The target is ferrous iron transport protein A, with the sequence: MKEKLIPLNLLPIGGFARVKELVSEGSARRRMLDLGLITDTKVESLRKSPSGDPIAYEIRGTVIALRSEEASKILVEAIEK

The starting antibody Fv, numbered sequentially along each chain, is: VH: QVQLQESGPGLVKPSETLSLTCTVSGFSISDSVLHWVRQAPGKGLEWLGVIYPSNFTRYNTPFTSRLTISVDTSKNQFSLKLSSVTAADTAVYYCARSVDGALAHWGQGTLVTVSS VL: EIVLTQSPDFQSVTPKEKVTITCRASQSVRNYLHWYQQKPDQSPKLLIKHASTLLSGIPSRFSGSGSGTDFTLTINSLEAEDAATYYCQQSFIGRRTFGQGTKLEIK

Predicted complex (target, then binder):
């Protein structure tokens, strides 16, 4: 099966994905890993904030808002559910 | 069938720019994480840099001023340019694709010699 | 930068013996540690990803263990074809690093 990676901020609202790789480094990377954005973690794109950014995501049962710049550094594989 | 193949001149003069191309097949270059790695004769593997689907690049610290990695999606190619080379840049250069952080697919490697 | 230090640098081994190679990271890489085999004049070949996951097609005599800073590659019954140089590599931070390599030769 060929893997197709997209930045998380490009996952459509209501879409699901699994985390594949973090582009970030240093303290930003450490924080993302601590939030549970580790390999194969399931993420759902929930909704945009009223201003259009950040976007709310569900990660391991917790809702976390990420701005597009932050989310673009999280590479995911879209999944059906 | 995933394949990567390096190409470029095998001999480069000191102070010039080393330019290599990796031609890929069996996967979409635009959604892949792609790397260059080199190996000096008799030495270990040295990671040079990566380009991500968002076109974000990350280079190994000694190379940040000399290295450029870029993608040409229309040709299914990505490339390496290393400026101001010296004899210390003589190595076998590999292109590679990572999956889940691991370098799962490698080209066959191409030797580049820096010599007058 | 995360430095990976392998041990030993070189080992001469007899077929059918158990071989252990270690990789120590200068800071935790969790399980983002991968092992490669490189035979002379060949490209590296991924053996194990994420510390312990054996790739399809790799003989079951290879196994990996560890997490955090201390990792081990084990060859349970060495075969002559396993003579090669082995590298660990971390992907915990975006700037990847390799260990210096461990060369295995057959006695």
């Amino acid at each position: 099966m060929k893997e197709k990676l997209i930045p998380l901020n490009l996952l459509p609202i209501g879409g699901f994905a699994r985390v594949k790789e973090l582009v970030s480094e240093g303290s930003a990377r450490r924080r993302m890993l601590d939030l549970g954005l580790i390999t194969d973690t399931k993420v759902e794109s929930l909704r945009k904030s009223p201003s259009g950014d950040p976007i709310a995501y569900e990660i391991r049962g917790t809702v976390i808002a990420l701005r597009s710049e932050e989310a673009s550094k999280i590479l995911v594989e879209a999944i059906e559910k | 069938q995933v394949q990567l193949q390096e190409s470029g001149p095998g001999l480069v003069k000191p102070s010039e720019t080393l330019s290599l191309t990796c031609t890929v097949s069996g996967f979409s270059i635009s959604d892949s994480v792609l790397h260059w790695v080199r190996q000096a004769p008799g030495k270990g593997l040295e990671w040079l840099g990566v380009i991500y689907p968002s076109n974000f690049t990350r280079y190994n610290t000694p190379f940040t001023s000399r290295l450029t990695i870029s993608v040409d999606t229309s040709k299914n190619q990505f490339s390496l340019k290393l400026s101001s080379v010296t004899a210390a840049d003589t190595a076998v250069y590999y292109c590679a694709r990572s999956v889940d952080g691991a370098l799962a697919h490698w080209g066959q490697g191409t030797l580049v010699t820096v010599s007058s | 930068e995360i430095v990976l230090t392998q041990s030993p640098d070189f080992q001469s081994v007899t077929p059918k013996e158990k071989v252990t190679i270690t990789c120590r990271a200068s800071q935790s890489v969790r399980n983002y540690l991968h092992w490669y085999q490189q035979k002379p004049d060949q490209s590296p070949k991924l053996l194990i990803k994420h510390a312990s996951t054996l790739l399809s097609g790799i003989p079951s005599r290879f196994s990996g263990s560890g997490s955090g800073t201390d990792f081990t590659l084990t060859i349970n019954s060495l075969e002559a074809e396993d003579a090669a140089t082995y590298y660990c590599q971390q992907s915990f931070i975006g700037r990847r690093t390799f260990g210096q390599g461990t060369k295995l030769e057959i006695k």

All structures and binding effects here are computed predictions, so they may be mistaken.

## Round 1

What does D to R at position 100 of VH, in CDR-H3, do to the starting design?

Predicted binding is weaker, so the starting design remains the template, the design on which the next mutation is made. Neither version can be placed reliably on the target, leaving no contacts to explain the effect of reversing the charge.

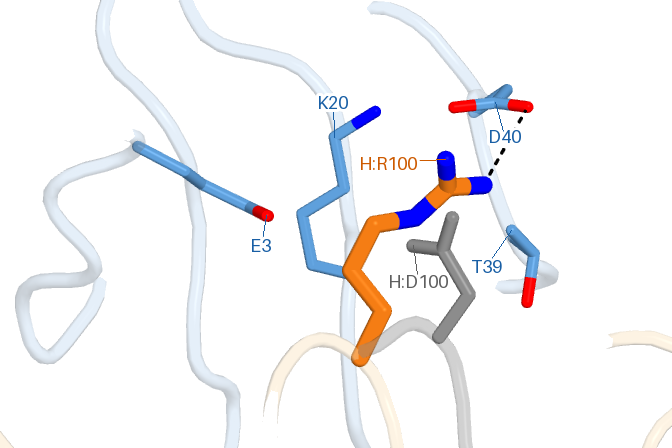
D to R at VH position 100, with the old side chain in gray, the new one in orange, and target E3, K20, T39 and D40 in blue. Dashes in these pictures mark polar contacts in a single prediction; the discussion ignores those that don't recur across predictions.

## Round 2

How does I to T at position 93 of VL, in CDR-L3, fare?

It ranks far better and becomes the template. The antibody, whose placement was uncertain, now takes a defined position in which VL T93 grazes target E25 and R29. A small polar side chain may suit these charged neighbors better than hydrophobic isoleucine, though such light contact hardly explains so large a gain.

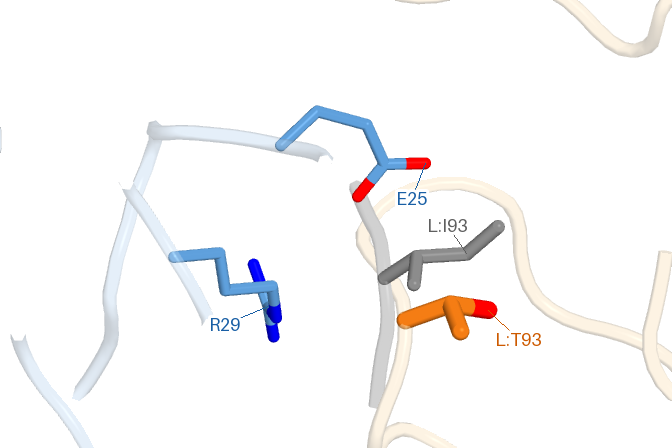
I to T at VL position 93, with target E25 and R29.

## Round 3

What follows from D to S at position 100 of VH?

Computed binding goes up, and the serine is carried forward. VH D100 forms a salt bridge with target K20 and rests against T39, but also lies near the target's negative D40. Serine only brushes target K20, E21 and T39, and VL H50 loses its contact with T39. Relief from charge repulsion plausibly outweighs these losses.

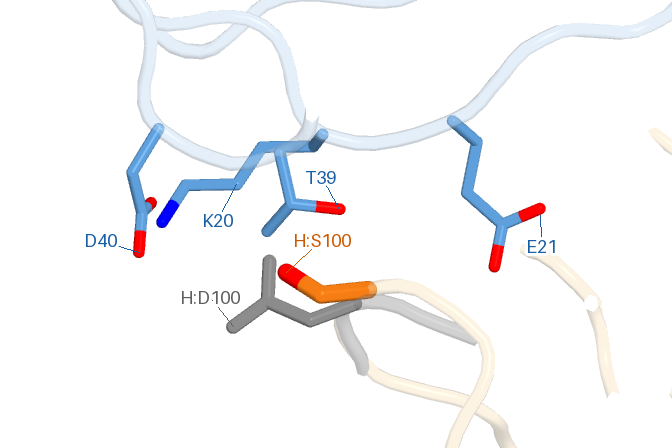
D to S at VH position 100, with target K20, E21, T39 and D40.

## Round 4

Where does F to L at position 56 of VH, in CDR-H2, leave the design?

It ranks worse, and the template keeps VH F56. Both side chains lie against target V23. The broad aromatic ring may cover that hydrophobic spot better in this template, but the contacts themselves show no difference.

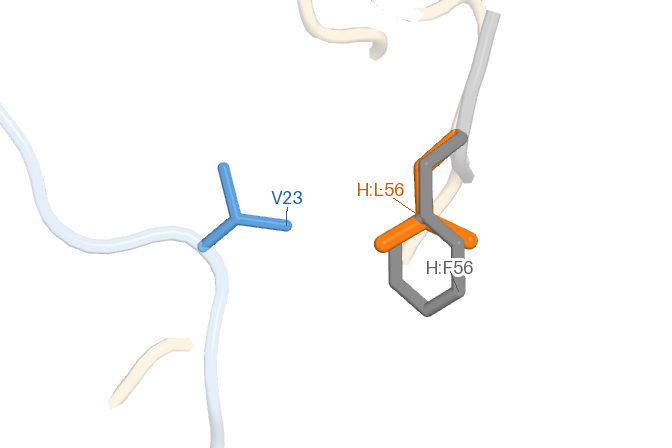
F to L at VH position 56, with target V23.

## Round 5

What is the effect of R to L at position 58 of VH, also in CDR-H2?

The mutation weakens predicted binding and is set aside. VH R58 donates a hydrogen bond to the backbone of target V23 and leans on E25. Leucine preserves the E25 contact, but its side chain has no hydrogen-bond donor, which probably accounts for the cost here.

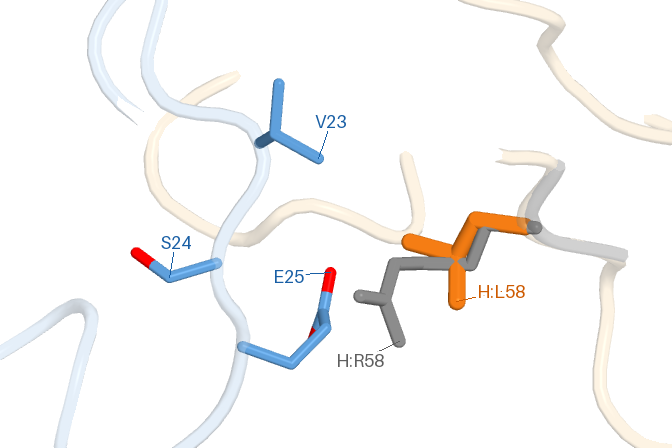
R to L at VH position 58, with target V23, S24 and E25.

## Round 6

How does the design respond to S to E at position 54 of VH, in CDR-H2?

Computed binding is essentially unchanged, and the template stays as it is. VH S54 has no lasting contact with the target, while the longer glutamate reaches target P7. Proline offers no complementary charge, so the added contact may be worth little.

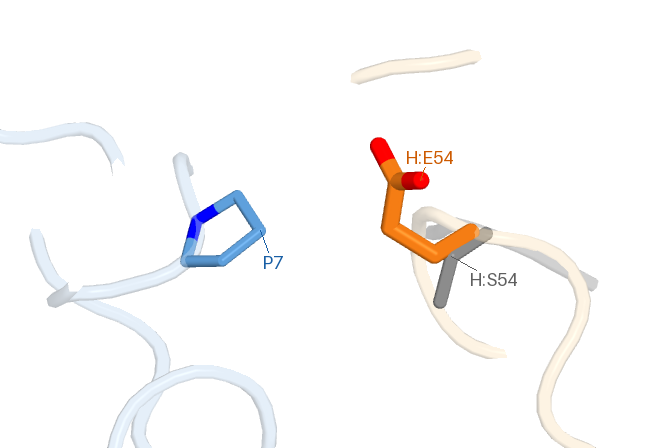
S to E at VH position 54, with target P7.

## Round 7

What happens when VH takes D to N at position 31 in CDR-H1, R to Y at position 58 and S to T at position 100 together?

The combination ranks far worse, and the template is unchanged. VH D31 sits against target K4 and L5 and shares a backbone-to-backbone hydrogen bond with L5, whereas N31 retains only the K4 contact. VH Y58 still meets target E25 but lacks arginine's bond to the V23 backbone.

VH T100, by contrast, fits more closely against target K20 and T39 than serine does and adds a backbone hydrogen bond with E21. The losses may outweigh this gain, but no single mutation can be blamed.

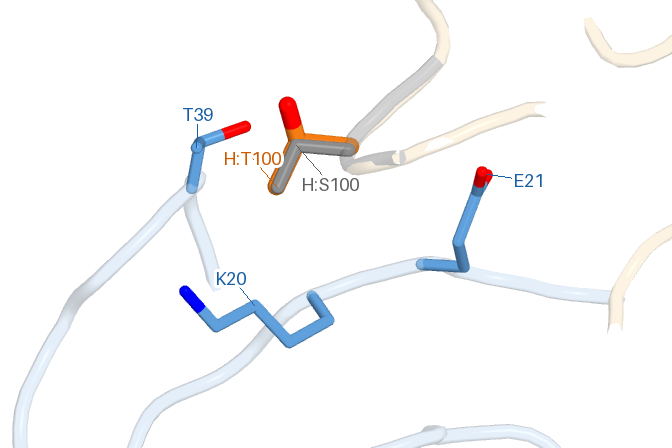
S to T at VH position 100, with target K20, E21 and T39.

## Round 8

How does Y to L at position 52 of VH, in CDR-H2, compare with the template?

Predicted binding is much weaker, so the tyrosine stays. VH Y52 presses against target V23, and with leucine the antibody no longer has a dependable placement. Hydrophobicity alone seems insufficient here, and the ring's shape or reach may matter.

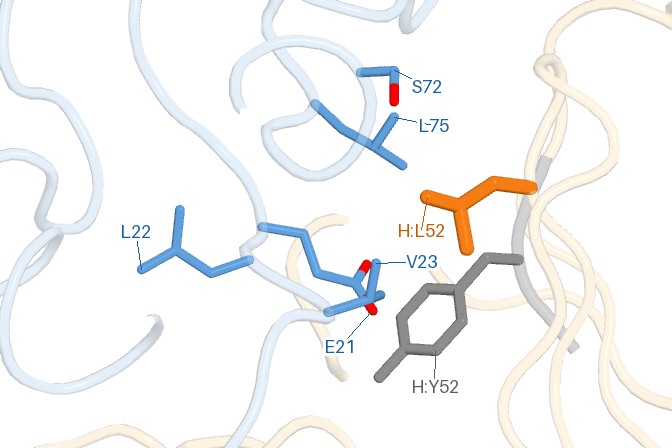
Y to L at VH position 52, with target E21, L22, V23, S72 and L75.

## Round 9

What comes of D to L at position 31 of VH?

Computed binding goes down, and the template retains VH D31. Leucine preserves the backbone hydrogen bond with target L5 and the contact with K4, but no longer nestles against L5. A bulkier, nonpolar side chain may fit poorly beside the target's lysine.

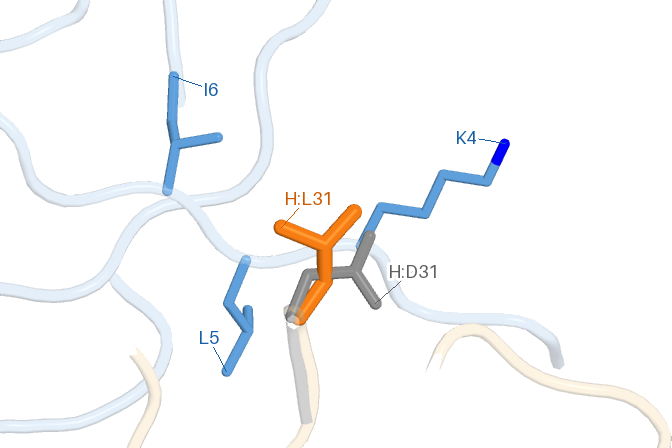
D to L at VH position 31, with target K4, L5 and I6.

## Round 10

And what of D to T at position 31 of VH?

The two designs rank about level, so the mutation is not adopted. Like aspartate, threonine contacts target K4 and L5 and keeps the backbone bond with L5. Taken with the leucine result, this suggests that a compact polar fit matters more here than negative charge.

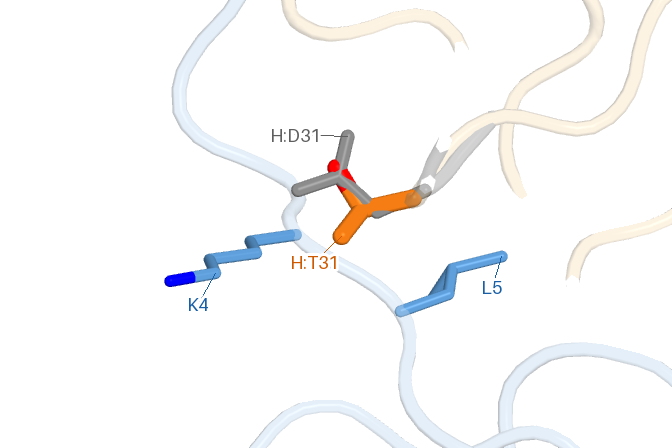
D to T at VH position 31, with target K4 and L5.

## Round 11

What does F to E at position 56 of VH do?

It sends computed binding sharply down and is discarded. VH F56 covers target V23, while the glutamate version finds no clear position on the target. A likely reason is that a carboxylate gives up water beside valine and gains no polar partner in return.

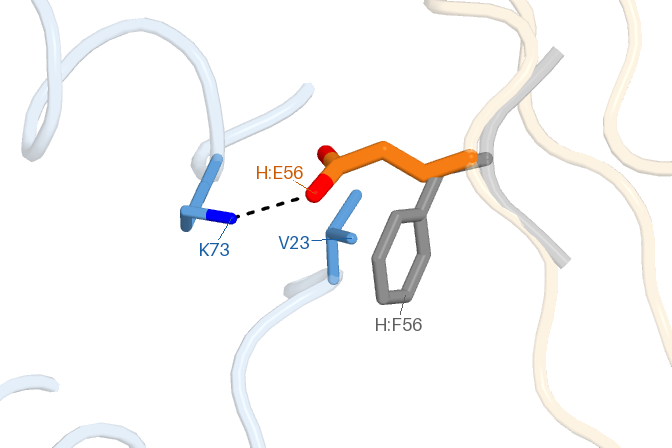
F to E at VH position 56, with target V23 and K73.

## Round 12

How do F to L at position 56, R to L at position 58 and V to S at position 99, all in VH, fare together?

The design ranks better, and all three mutations enter the template. VH L56 maintains the contact with target V23, and VH L58 stays against E25 while giving up the bond to the V23 backbone. In CDR-H3, VH V99 has no consistent target partner, but S99 forms a hydrogen bond with target E3.

Each leucine alone ranks worse on the same template, so the serine is a plausible source of the gain. It is not tested alone, however, and the nearby leucines could also work better as a pair.

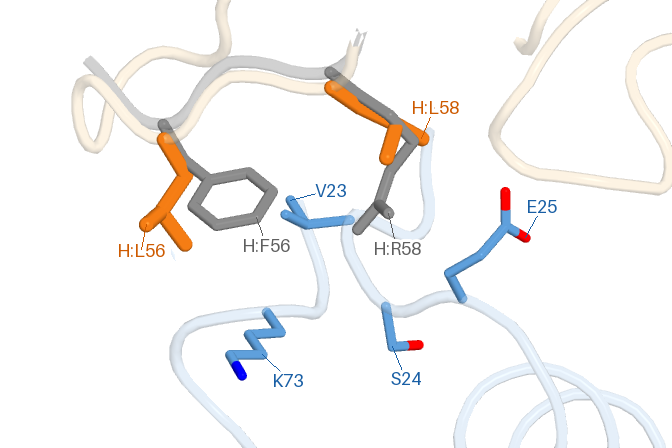
R to L at VH position 58 and F to L at VH position 56, with target V23, S24, E25 and K73.

## Round 13

What is the result of S to E at position 54 of VH on the current template?

Predicted binding is far weaker, and VH S54 is kept. The serine still makes no stable target contact, and glutamate now only skims target P7. These contacts do not explain the large drop. Since the same mutation is neutral in round 6, its effect appears to depend on the changes at VH positions 56, 58 and 99.

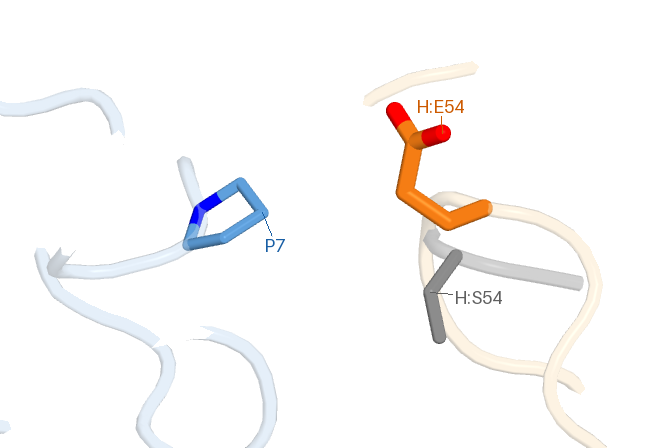
S to E at VH position 54, with target P7.

## Round 14

Where does F to E at position 92 of VL, in CDR-L3, rank?

It ranks far worse than the template and is dropped. VL F92 lies against R30 and L33 on a target helix and makes a backbone hydrogen bond with target R29. With glutamate, the arrangement of the complex becomes uncertain. Although an acid might seem suited to those arginines, the site apparently favors a ring that can cover leucine and the nonpolar stem of arginine.

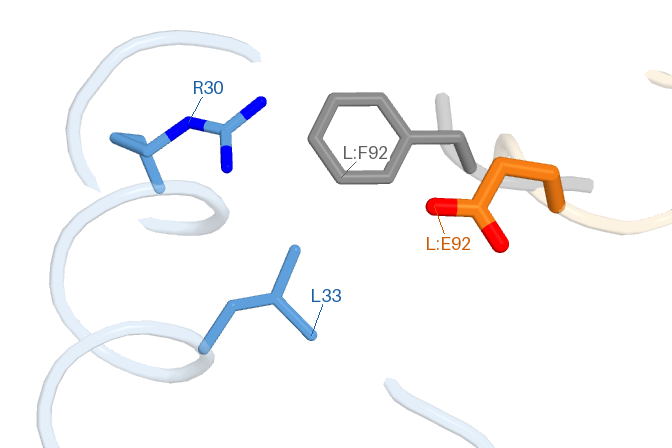
F to E at VL position 92, with target R30 and L33.

## Round 15

How does Q to V at position 27 of VL, in CDR-L1, turn out?

Predicted binding holds roughly steady, and the template keeps its glutamine. VL Q27 makes only glancing contact with target R30, and valine has no persistent contact at all. This position at the rim seems to contribute little.

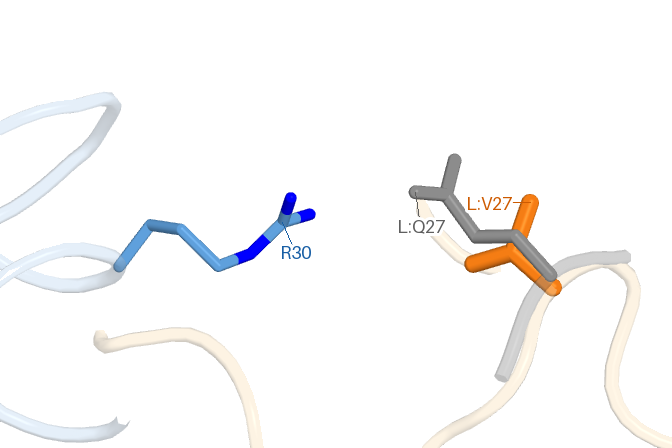
Q to V at VL position 27, with target R30.

## Round 16

What happens with R to Y at position 30 of VL, in CDR-L1?

Computed binding goes down steeply, so the arginine remains. VL R30 forms a salt bridge with target D34, which neutral tyrosine cannot reproduce, and the mutant has no trustworthy placement. The charge pair probably helps hold VL against the target helix.

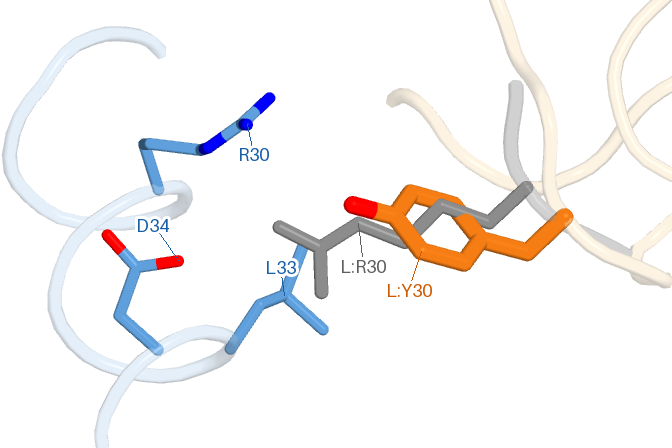
R to Y at VL position 30, with target R30, L33 and D34.

## Round 17

What does S to T at position 100 of VH do to the current template?

Predicted binding is stronger, and the threonine is adopted. Where serine lightly touches target K20, E21 and T39, threonine settles against K20 and T39. Its extra methyl group likely fills space without bringing a charge near target D40. The gain comes despite the loss of a hydrogen bond from VH R97 to the backbone of target E3. A mutation from a poorly ranked combination, as in round 7, can thus help in another setting.

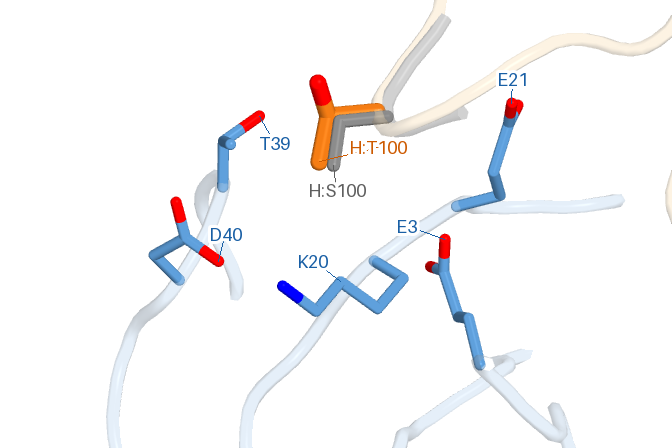
S to T at VH position 100, with target E3, K20, E21, T39 and D40.

## The final design and what the target favors

The best design overall is the one from round 17: VH: QVQLQESGPGLVKPSETLSLTCTVSGFSISDSVLHWVRQAPGKGLEWLGVIYPSNLTLYNTPFTSRLTISVDTSKNQFSLKLSSVTAADTAVYYCARSSTGALAHWGQGTLVTVSS VL: EIVLTQSPDFQSVTPKEKVTITCRASQSVRNYLHWYQQKPDQSPKLLIKHASTLLSGIPSRFSGSGSGTDFTLTINSLEAEDAATYYCQQSFTGRRTFGQGTKLEIK

It differs from the start by I to T at position 93 of VL and, in VH, F to L at position 56, R to L at position 58, V to S at position 99 and D to T at position 100. It ranks far better than the start, and its interface is predicted with confidence.

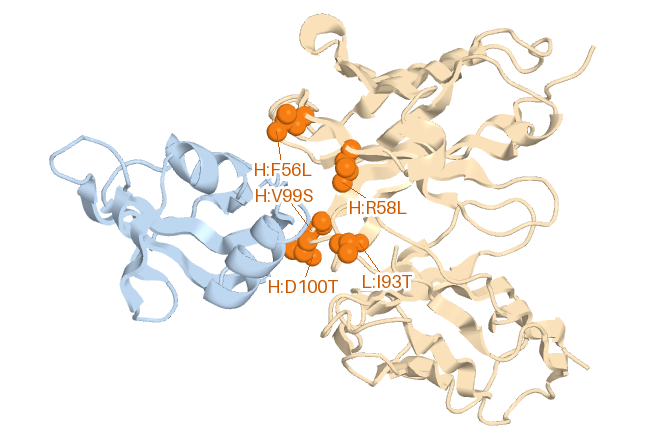
The whole final complex, with the target in pale blue, the binder in pale orange and the side chains that differ from the start as orange spheres.

Along the target helix, the predictions favor a positive charge at VL 30 to pair with target D34, and aromatic rings over target L33, supplied by VL F92 and Y32. Backbone hydrogen bonds tie CDR-L3 to target E25 and R29, and beside them the small polar VL T93 is much preferred to isoleucine.

Around target V23, they favor tyrosine at VH 52 and a hydrophobic side chain at VH 56. Leucines at VH 56 and 58 are supported only together with VH S99, whose bond to target E3 is not among the final contacts. Target E21 meets polar partners, through a salt bridge with VL R96 and hydrogen bonds with VH S98 and G101, though these positions are untested. VH 100 does best with a small neutral residue, especially threonine, against target K20 and T39. At VH 31, aspartate or threonine suits target K4 and preserves the backbone bond with L5.

The predictions argue against a charge at VH 100, glutamate at the hydrophobic contacts of VH 56 and VL 92, leucine at VH 31 or 52, and giving up the salt bridge at VL 30. With VH L56, L58 and S99 in place, they also disfavor glutamate at VH 54.